Designing a nanobody against NAD(P)H-quinone oxidoreductase subunit O

A binder here must cover a patch where hydrophobic side chains mingle with charges and exposed backbone, and any polar group it buries needs a new partner in place of water. The target is NAD(P)H-quinone oxidoreductase subunit O from Cyanobacteria bacterium K_Offshore_surface_m2_239. All structures and outcomes here come from a prediction model, and real binding may differ.

Target sequence: MADFSVSLKKGSLVRLNPEAYRGSLEAGASDAEVPAYVLEGPGDILLVKGEHAQIRWRRPVPDVWLRLDQLQPWQP

Starting nanobody: EVQLLESGGGLVQAGDSLRLSCAASGRTSSIGAMGWFRQAPGKEREFVAAINWSGGRTYYADSVKGRFTISRDNAKNTVYLQMNSLKPEDTAIYYCAAMDKGRLASFSQEDNIDYWGQGTQVTVSS

Computed backbone of the complex, before any changes:
Amino acid sequence: MADFSVSLKKGSLVRLNPEAYRGSLEAGASDAEVPAYVLEGPGDILLVKGEHAQIRWRRPVPDVWLRLDQLQPWQP
Amino acid sequence: EVQLLESGGGLVQAGDSLRLSCAASGRTSSIGAMGWFRQAPGKEREFVAAINWSGGRTYYADSVKGRFTISRDNAKNTVYLQMNSLKPEDTAIYYCAAMDKGRLASFSQEDNIDYWGQGTQVTVSS
């Protein structure tokens, strides 16, 4: 059986997975209306630590840690 | 800058309840969410509970869900953690944490937290 999983690691380009994020712990805490630059991407994974990745968005905003299971590969 | 001051820790027996308080002072208008982490001896600090400021939405780590309740008093910039049915494994230093509003960041990852309290000890004996 083919493995369709995508491995996210340092250097991967990502965007938020809005279905995985909706209703999550993180959505409830951030008081967030999700910005367009997060939904559209790309963001660069700078580091991976446990179930989180540090993301640098292509905007002048601070780097942030997000859960890997709430990210998806960015596709142009 | 924001300062966070915890109170209410102590020594209790298993099955008891305890209520922690965290008062925020300083530039509190910047706060978007507050909550609690805890660190048991020899373990990494872990997320416990959080409440966001605009909607009052709460959420909890699985290990405390149904036993702990986070609440807030916006007039006093204070959050509370009501801890019921305490177990020895709840023994830890409990830290108040706050994150500035407007950040799309995981509260459960401690590296995203903007402000920390000094911590208050909770010890649960069997």

Numbering runs sequentially along each chain, not by an antibody scheme. Replacements are always in the nanobody, and each design is built on and compared with the current lead. At the outset, CDR2 lies against the target's Leu25, Gly28, Ala29 and Asp31, while CDR3 reaches Tyr21, Glu26, Val34, Val38, His52 and Trp65.

The first design is R103I, in CDR3, where the arginine only grazes the target's Ser30 and Val64. It comes out ahead in the prediction and becomes the lead. Ile103 rests against target Pro62, and the nanobody's Leu104 gains contact with Leu66. A compact hydrophobic group probably suits this nonpolar spot better than a long, charged one.

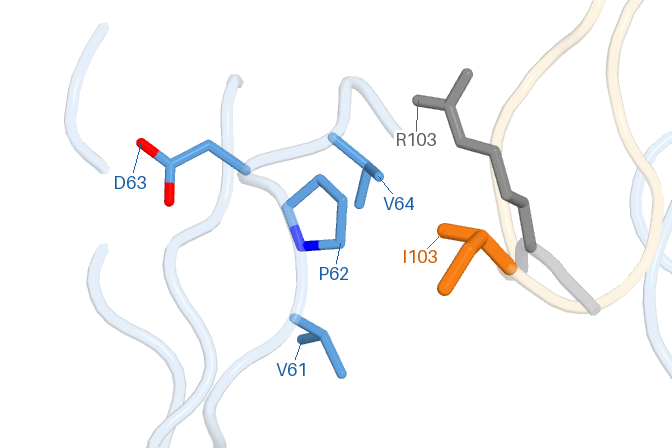
R103I near target Val61, Pro62, Asp63 and Val64, with the old side chain gray, the new one orange and the target blue. These views use one predicted model apiece and draw its polar contacts as dashes; the text follows the consensus of the predictions, so the two can differ.

L104M+Q109E changes two CDR3 residues: the leucine contacts target Tyr21, Val34 and Leu66, and the glutamine lies against His52 and Trp65. The pair is predicted to diminish binding and is dropped. Met104 trades Leu66 for Leu16 and Val38, while Glu109 adds a salt bridge to Lys49. The contacts do not explain the loss.

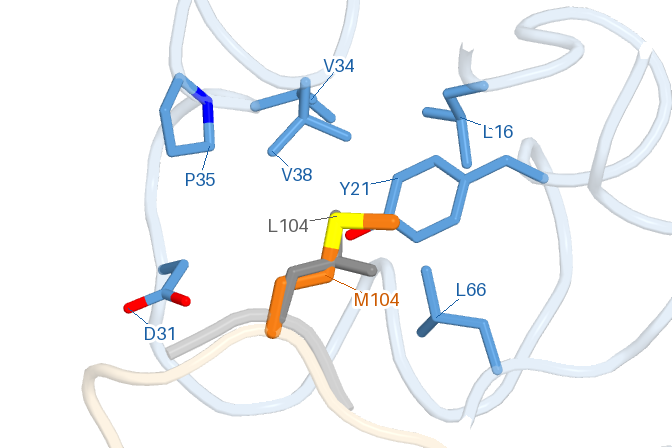
L104M among target Leu16, Tyr21, Val34, Val38 and Leu66.

A105N replaces a CDR3 alanine that touches target Val64 and hydrogen-bonds through its backbone to Ser30. This is computed to be strongly unfavorable, and the alanine stays. No reliable complex emerges, perhaps because a larger, polar group cannot fit against the valine.

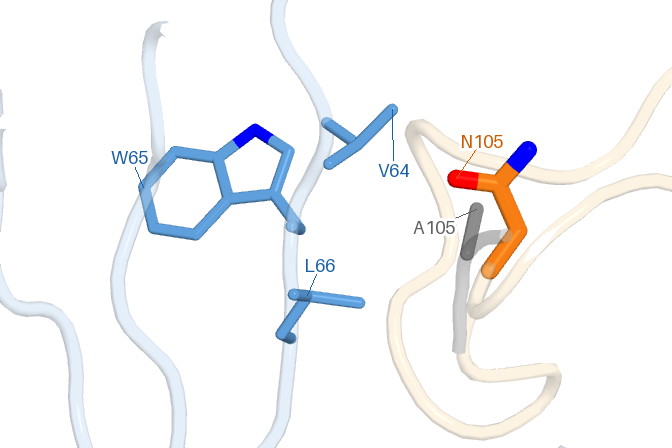
A105N beside target Val64, Trp65 and Leu66.

Next door, S106N replaces a serine that hydrogen-bonds to target Glu26 and His52 and pairs backbone to backbone with Trp65. The design falls behind the lead in the prediction. Asparagine keeps the pairing and touches Leu66, but exchanges the serine's side-chain bonds for ones to Gln70 and the Arg67 backbone. Its extra bulk may fit poorly here.

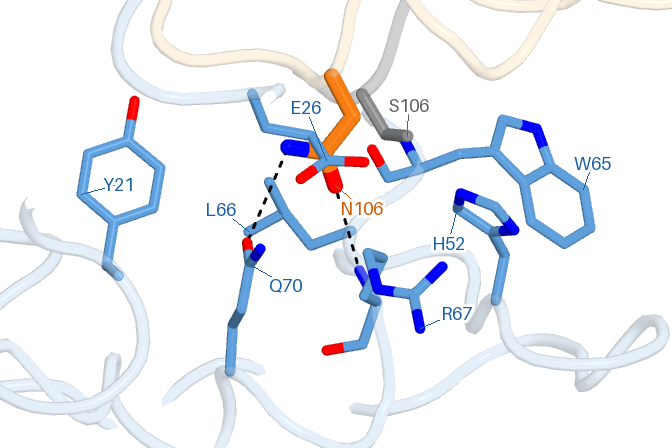
S106N with target Glu26, His52, Trp65, Leu66, Arg67 and Gln70.

L104V+S106A shortens both the leucine against target Tyr21, Val34 and Leu66 and the serine bonded to Glu26 and His52. Together they are predicted to be beneficial, giving a new lead. Val104 retains Tyr21 and Val34, while Ala106 keeps the Trp65 pairing and meets Leu66. The nanobody's Phe107 backbone now bonds to Glu26 and its Tyr59 reaches Arg67, though Asp111 slips off Trp65. Smaller side chains may let the loop settle closer, but their separate shares are unknown.

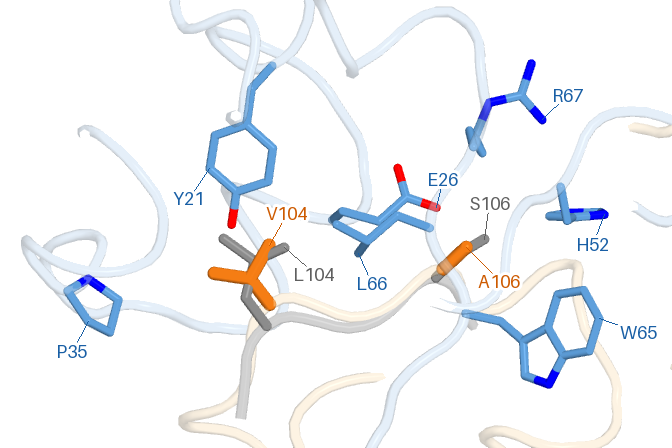
L104V+S106A near target Tyr21, Glu26, His52, Trp65 and Leu66.

In G32K+K101L, the CDR1 glycine brushes target Ala29, and the CDR3 lysine brushes Ala29 and Ser30. The prediction puts this design far behind, and it is discarded. With no dependable pose to inspect, crowding near Ala29 is only a guess.

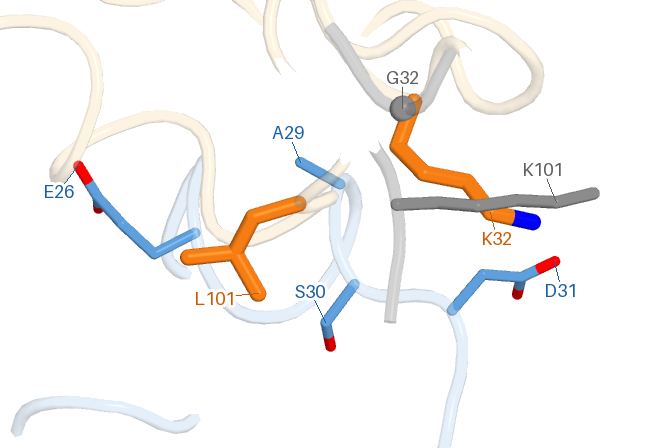
G32K+K101L, overlaid on the earlier design's pose, by target Glu26, Ala29, Ser30 and Asp31.

G32L+F107W changes the same glycine and the CDR3 phenylalanine whose backbone bonds to target Glu26. Predicted binding drops sharply, so the lead stands. The model cannot place this nanobody with confidence, and either enlargement could be responsible.

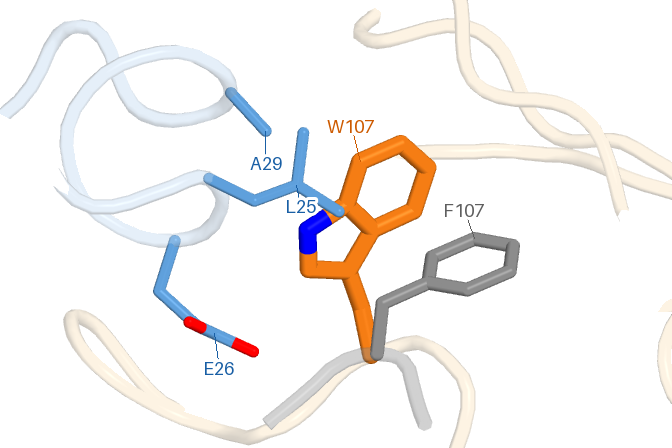
F107W near target Leu25, Glu26 and Ala29.

N52D+D111G alters a CDR2 asparagine that lies against target Gly28 and Ala29, bonding to the Gly28 backbone, and a CDR3 aspartate that skims Trp65. The combination is predicted to be highly deleterious and is set aside. The binding mode becomes uncertain. Aspartate cannot donate a hydrogen bond as the amide does, though glycine might also loosen CDR3.

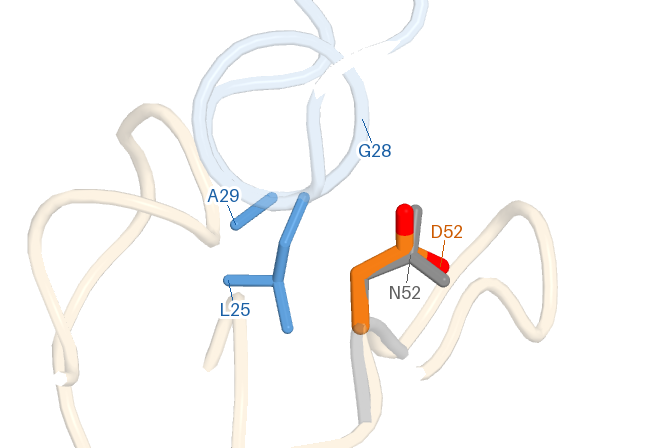
N52D, overlaid on the earlier design's pose, with target Leu25, Gly28 and Ala29.

S54R replaces a CDR2 serine bonded to the backbone of target Gly28. It is predicted to be neutral and is not adopted. Arginine forms a salt bridge with Asp31, which the nanobody's Lys101 now also touches, but the serine's bond and one from Tyr59 to target Arg67 disappear. Gains and losses may cancel.

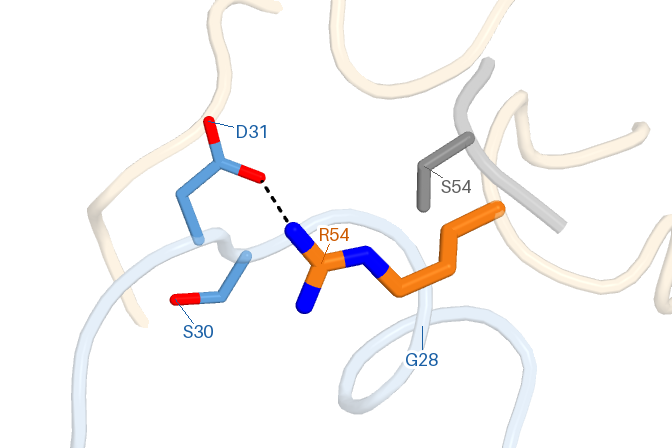
S54R beside target Gly28, Ser30 and Asp31.

N52S+G102Y pairs the asparagine against target Gly28 and Ala29 with a CDR3 glycine that bonds backbone to backbone with Ser30. This design trails far behind in the prediction and is dropped. No convincing complex forms. Serine may be too short to do the amide's job, or tyrosine too large for the glycine's place.

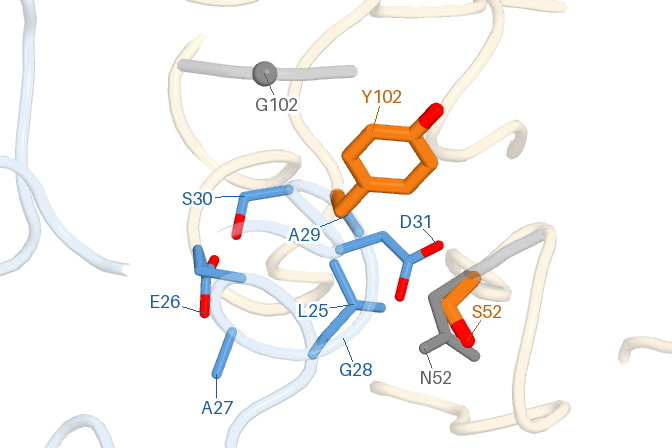
N52S+G102Y, overlaid on the earlier design's pose, along target Leu25 to Asp31.

M99I+D111F changes a CDR3 methionine with no lasting target contact and the aspartate skimming target Trp65. It is predicted to boost binding and takes the lead. Ile99 remains out of contact, while Phe111 lies against Trp65, and the bond from the nanobody's Tyr59 to Arg67 is lost. An aromatic ring plausibly covers the indole better than a carboxylate, although Ile99 could help by shaping the loop.

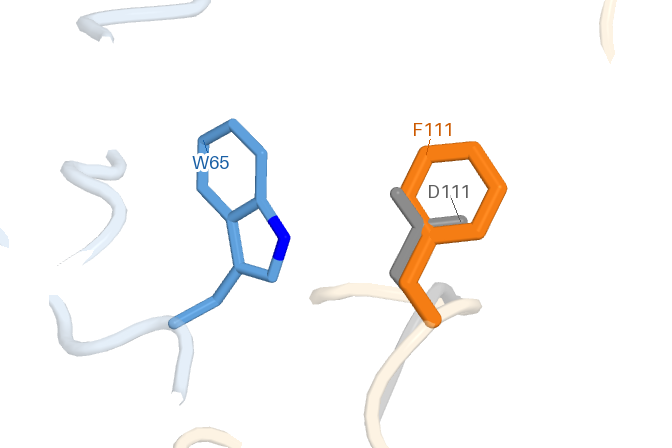
D111F beside target Trp65.

I51M+G102S replaces a CDR2 isoleucine in slight contact with target Leu25 and the glycine paired with Ser30. The result is computed to be very unfavorable and is not kept. Met51 still only grazes Leu25, Ser102 retains a backbone bond to Ser30, and the nanobody's Ala50 loses Leu25. These modest shifts hardly explain the drop; the loop may need a backbone shape that only glycine adopts easily.

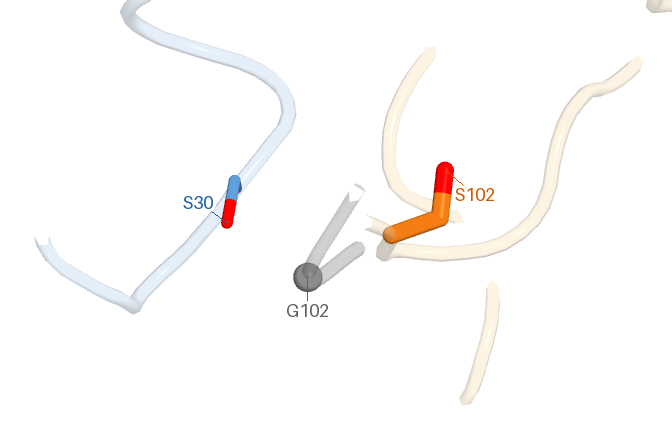
G102S next to target Ser30.

S54R+I113L revisits the CDR2 serine, now just brushing target Gly28, alongside a CDR3 isoleucine without steady target contact. The design moves ahead in the prediction and is the new lead. Arg54 again bridges to Asp31, and Leu113 stays out of contact. The nanobody's Asn52 gains a bond to the Leu25 backbone, and Arg57 meets Leu25 as Ala50 leaves it. Since S54R alone was neutral earlier, the gain may reflect Leu113, the changed background, or the serine no longer having a bond to lose.

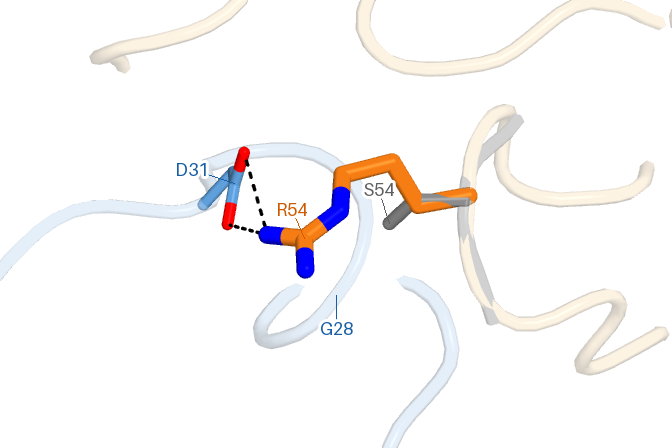
S54R with target Gly28 and Asp31.

Y59G+K101A trims the CDR2 tyrosine lying against target Leu25 and Arg67, and the lysine that lightly touches Ala29, Ser30 and Asp31. It is predicted to be deleterious, so both residues stay. Gly59 makes no lasting contact and Ala101 only brushes Ala29. The nanobody's Ala50 regains Leu25, but Ala106 loses Arg67. Removing the ring's cover is the likeliest cost, though it is not isolated.

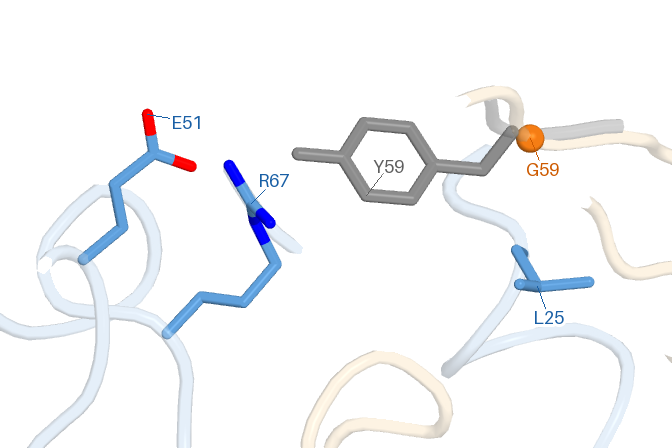
Y59G near target Leu25, Glu51 and Arg67.

G32D+G102P replaces the glycines beside target Ala29 and Ser30. It comes out far behind in the prediction and is discarded. No trustworthy pose results. Proline lacks a backbone NH and restricts the chain, while aspartate brings bulk and charge close to Ala29; either could be disruptive.

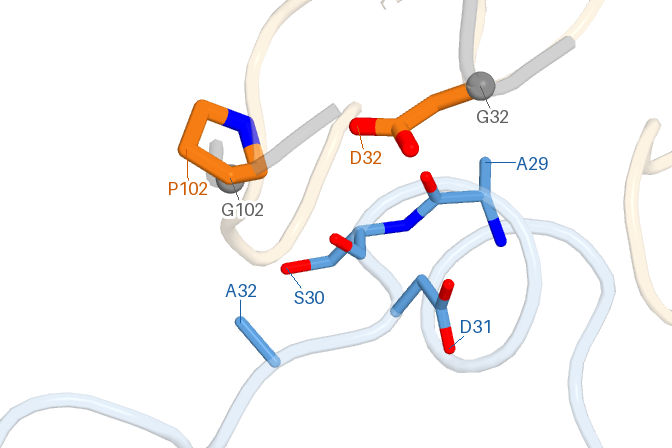
G32D+G102P, overlaid on the earlier design's pose, by target Ala29, Ser30, Asp31 and Ala32.

A106Y+S108Y changes the CDR3 alanine that pairs with target Trp65 and touches Leu66 and Arg67, plus the serine bonded to His52. A large loss of binding is predicted, and the lead is unchanged. The model finds no firm placement, probably because the rings lack room where the backbones meet.

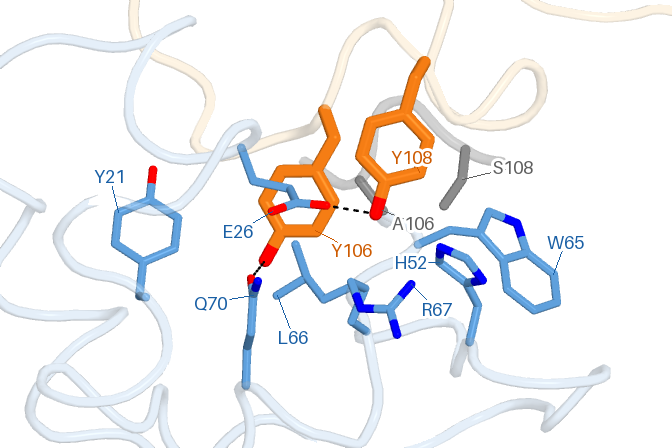
A106Y+S108Y among target Glu26, His52, Trp65, Leu66 and Arg67.

The best design overall carries S54R+M99I+R103I+L104V+S106A+D111F+I113L. It is far ahead of the start in the prediction, with a confidently modelled interface.

Final nanobody: EVQLLESGGGLVQAGDSLRLSCAASGRTSSIGAMGWFRQAPGKEREFVAAINWRGGRTYYADSVKGRFTISRDNAKNTVYLQMNSLKPEDTAIYYCAAIDKGIVAAFSQEFNLDYWGQGTQVTVSS

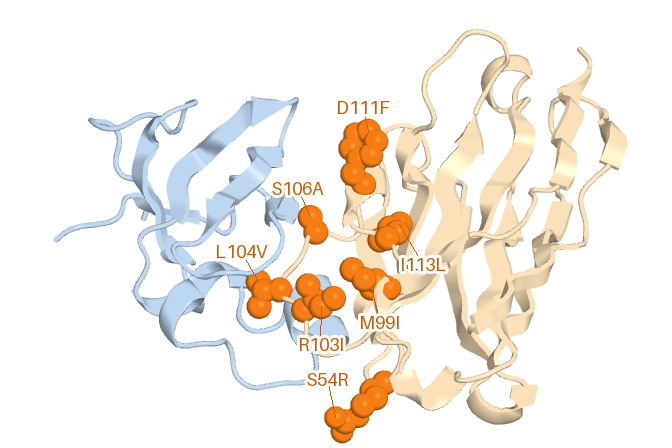
The final complex, with the target pale blue, the nanobody pale orange and the side chains that differ from the start as orange spheres.

The predictions favor a CDR3 that lies close against the target's backbone, with Gly102 bonded to Ser30, Ala106 and Asn112 to Trp65, and a small alanine at 105. They favor compact hydrophobic residues at 103 and 104, the latter against target Tyr21, and cover for Trp65 from Gln109, Asn112 and an aromatic Phe111. The nanobody's Ser108 and the backbone of Phe107 supply hydrogen bonds to target His52 and Glu26.

In CDR2, the favored arrangement has the Asn52 amide against the target's helix backbone, with Tyr59 and Arg57 over Leu25. Arg54 and framework Glu44 pair with target Asp31 and Lys49, but an added salt bridge does not by itself ensure better predicted binding. The predictions argue against enlarging nanobody positions 105 and 106 and, less firmly because those replacements always came in pairs, against replacing Gly32, Asn52, Tyr59 or Gly102.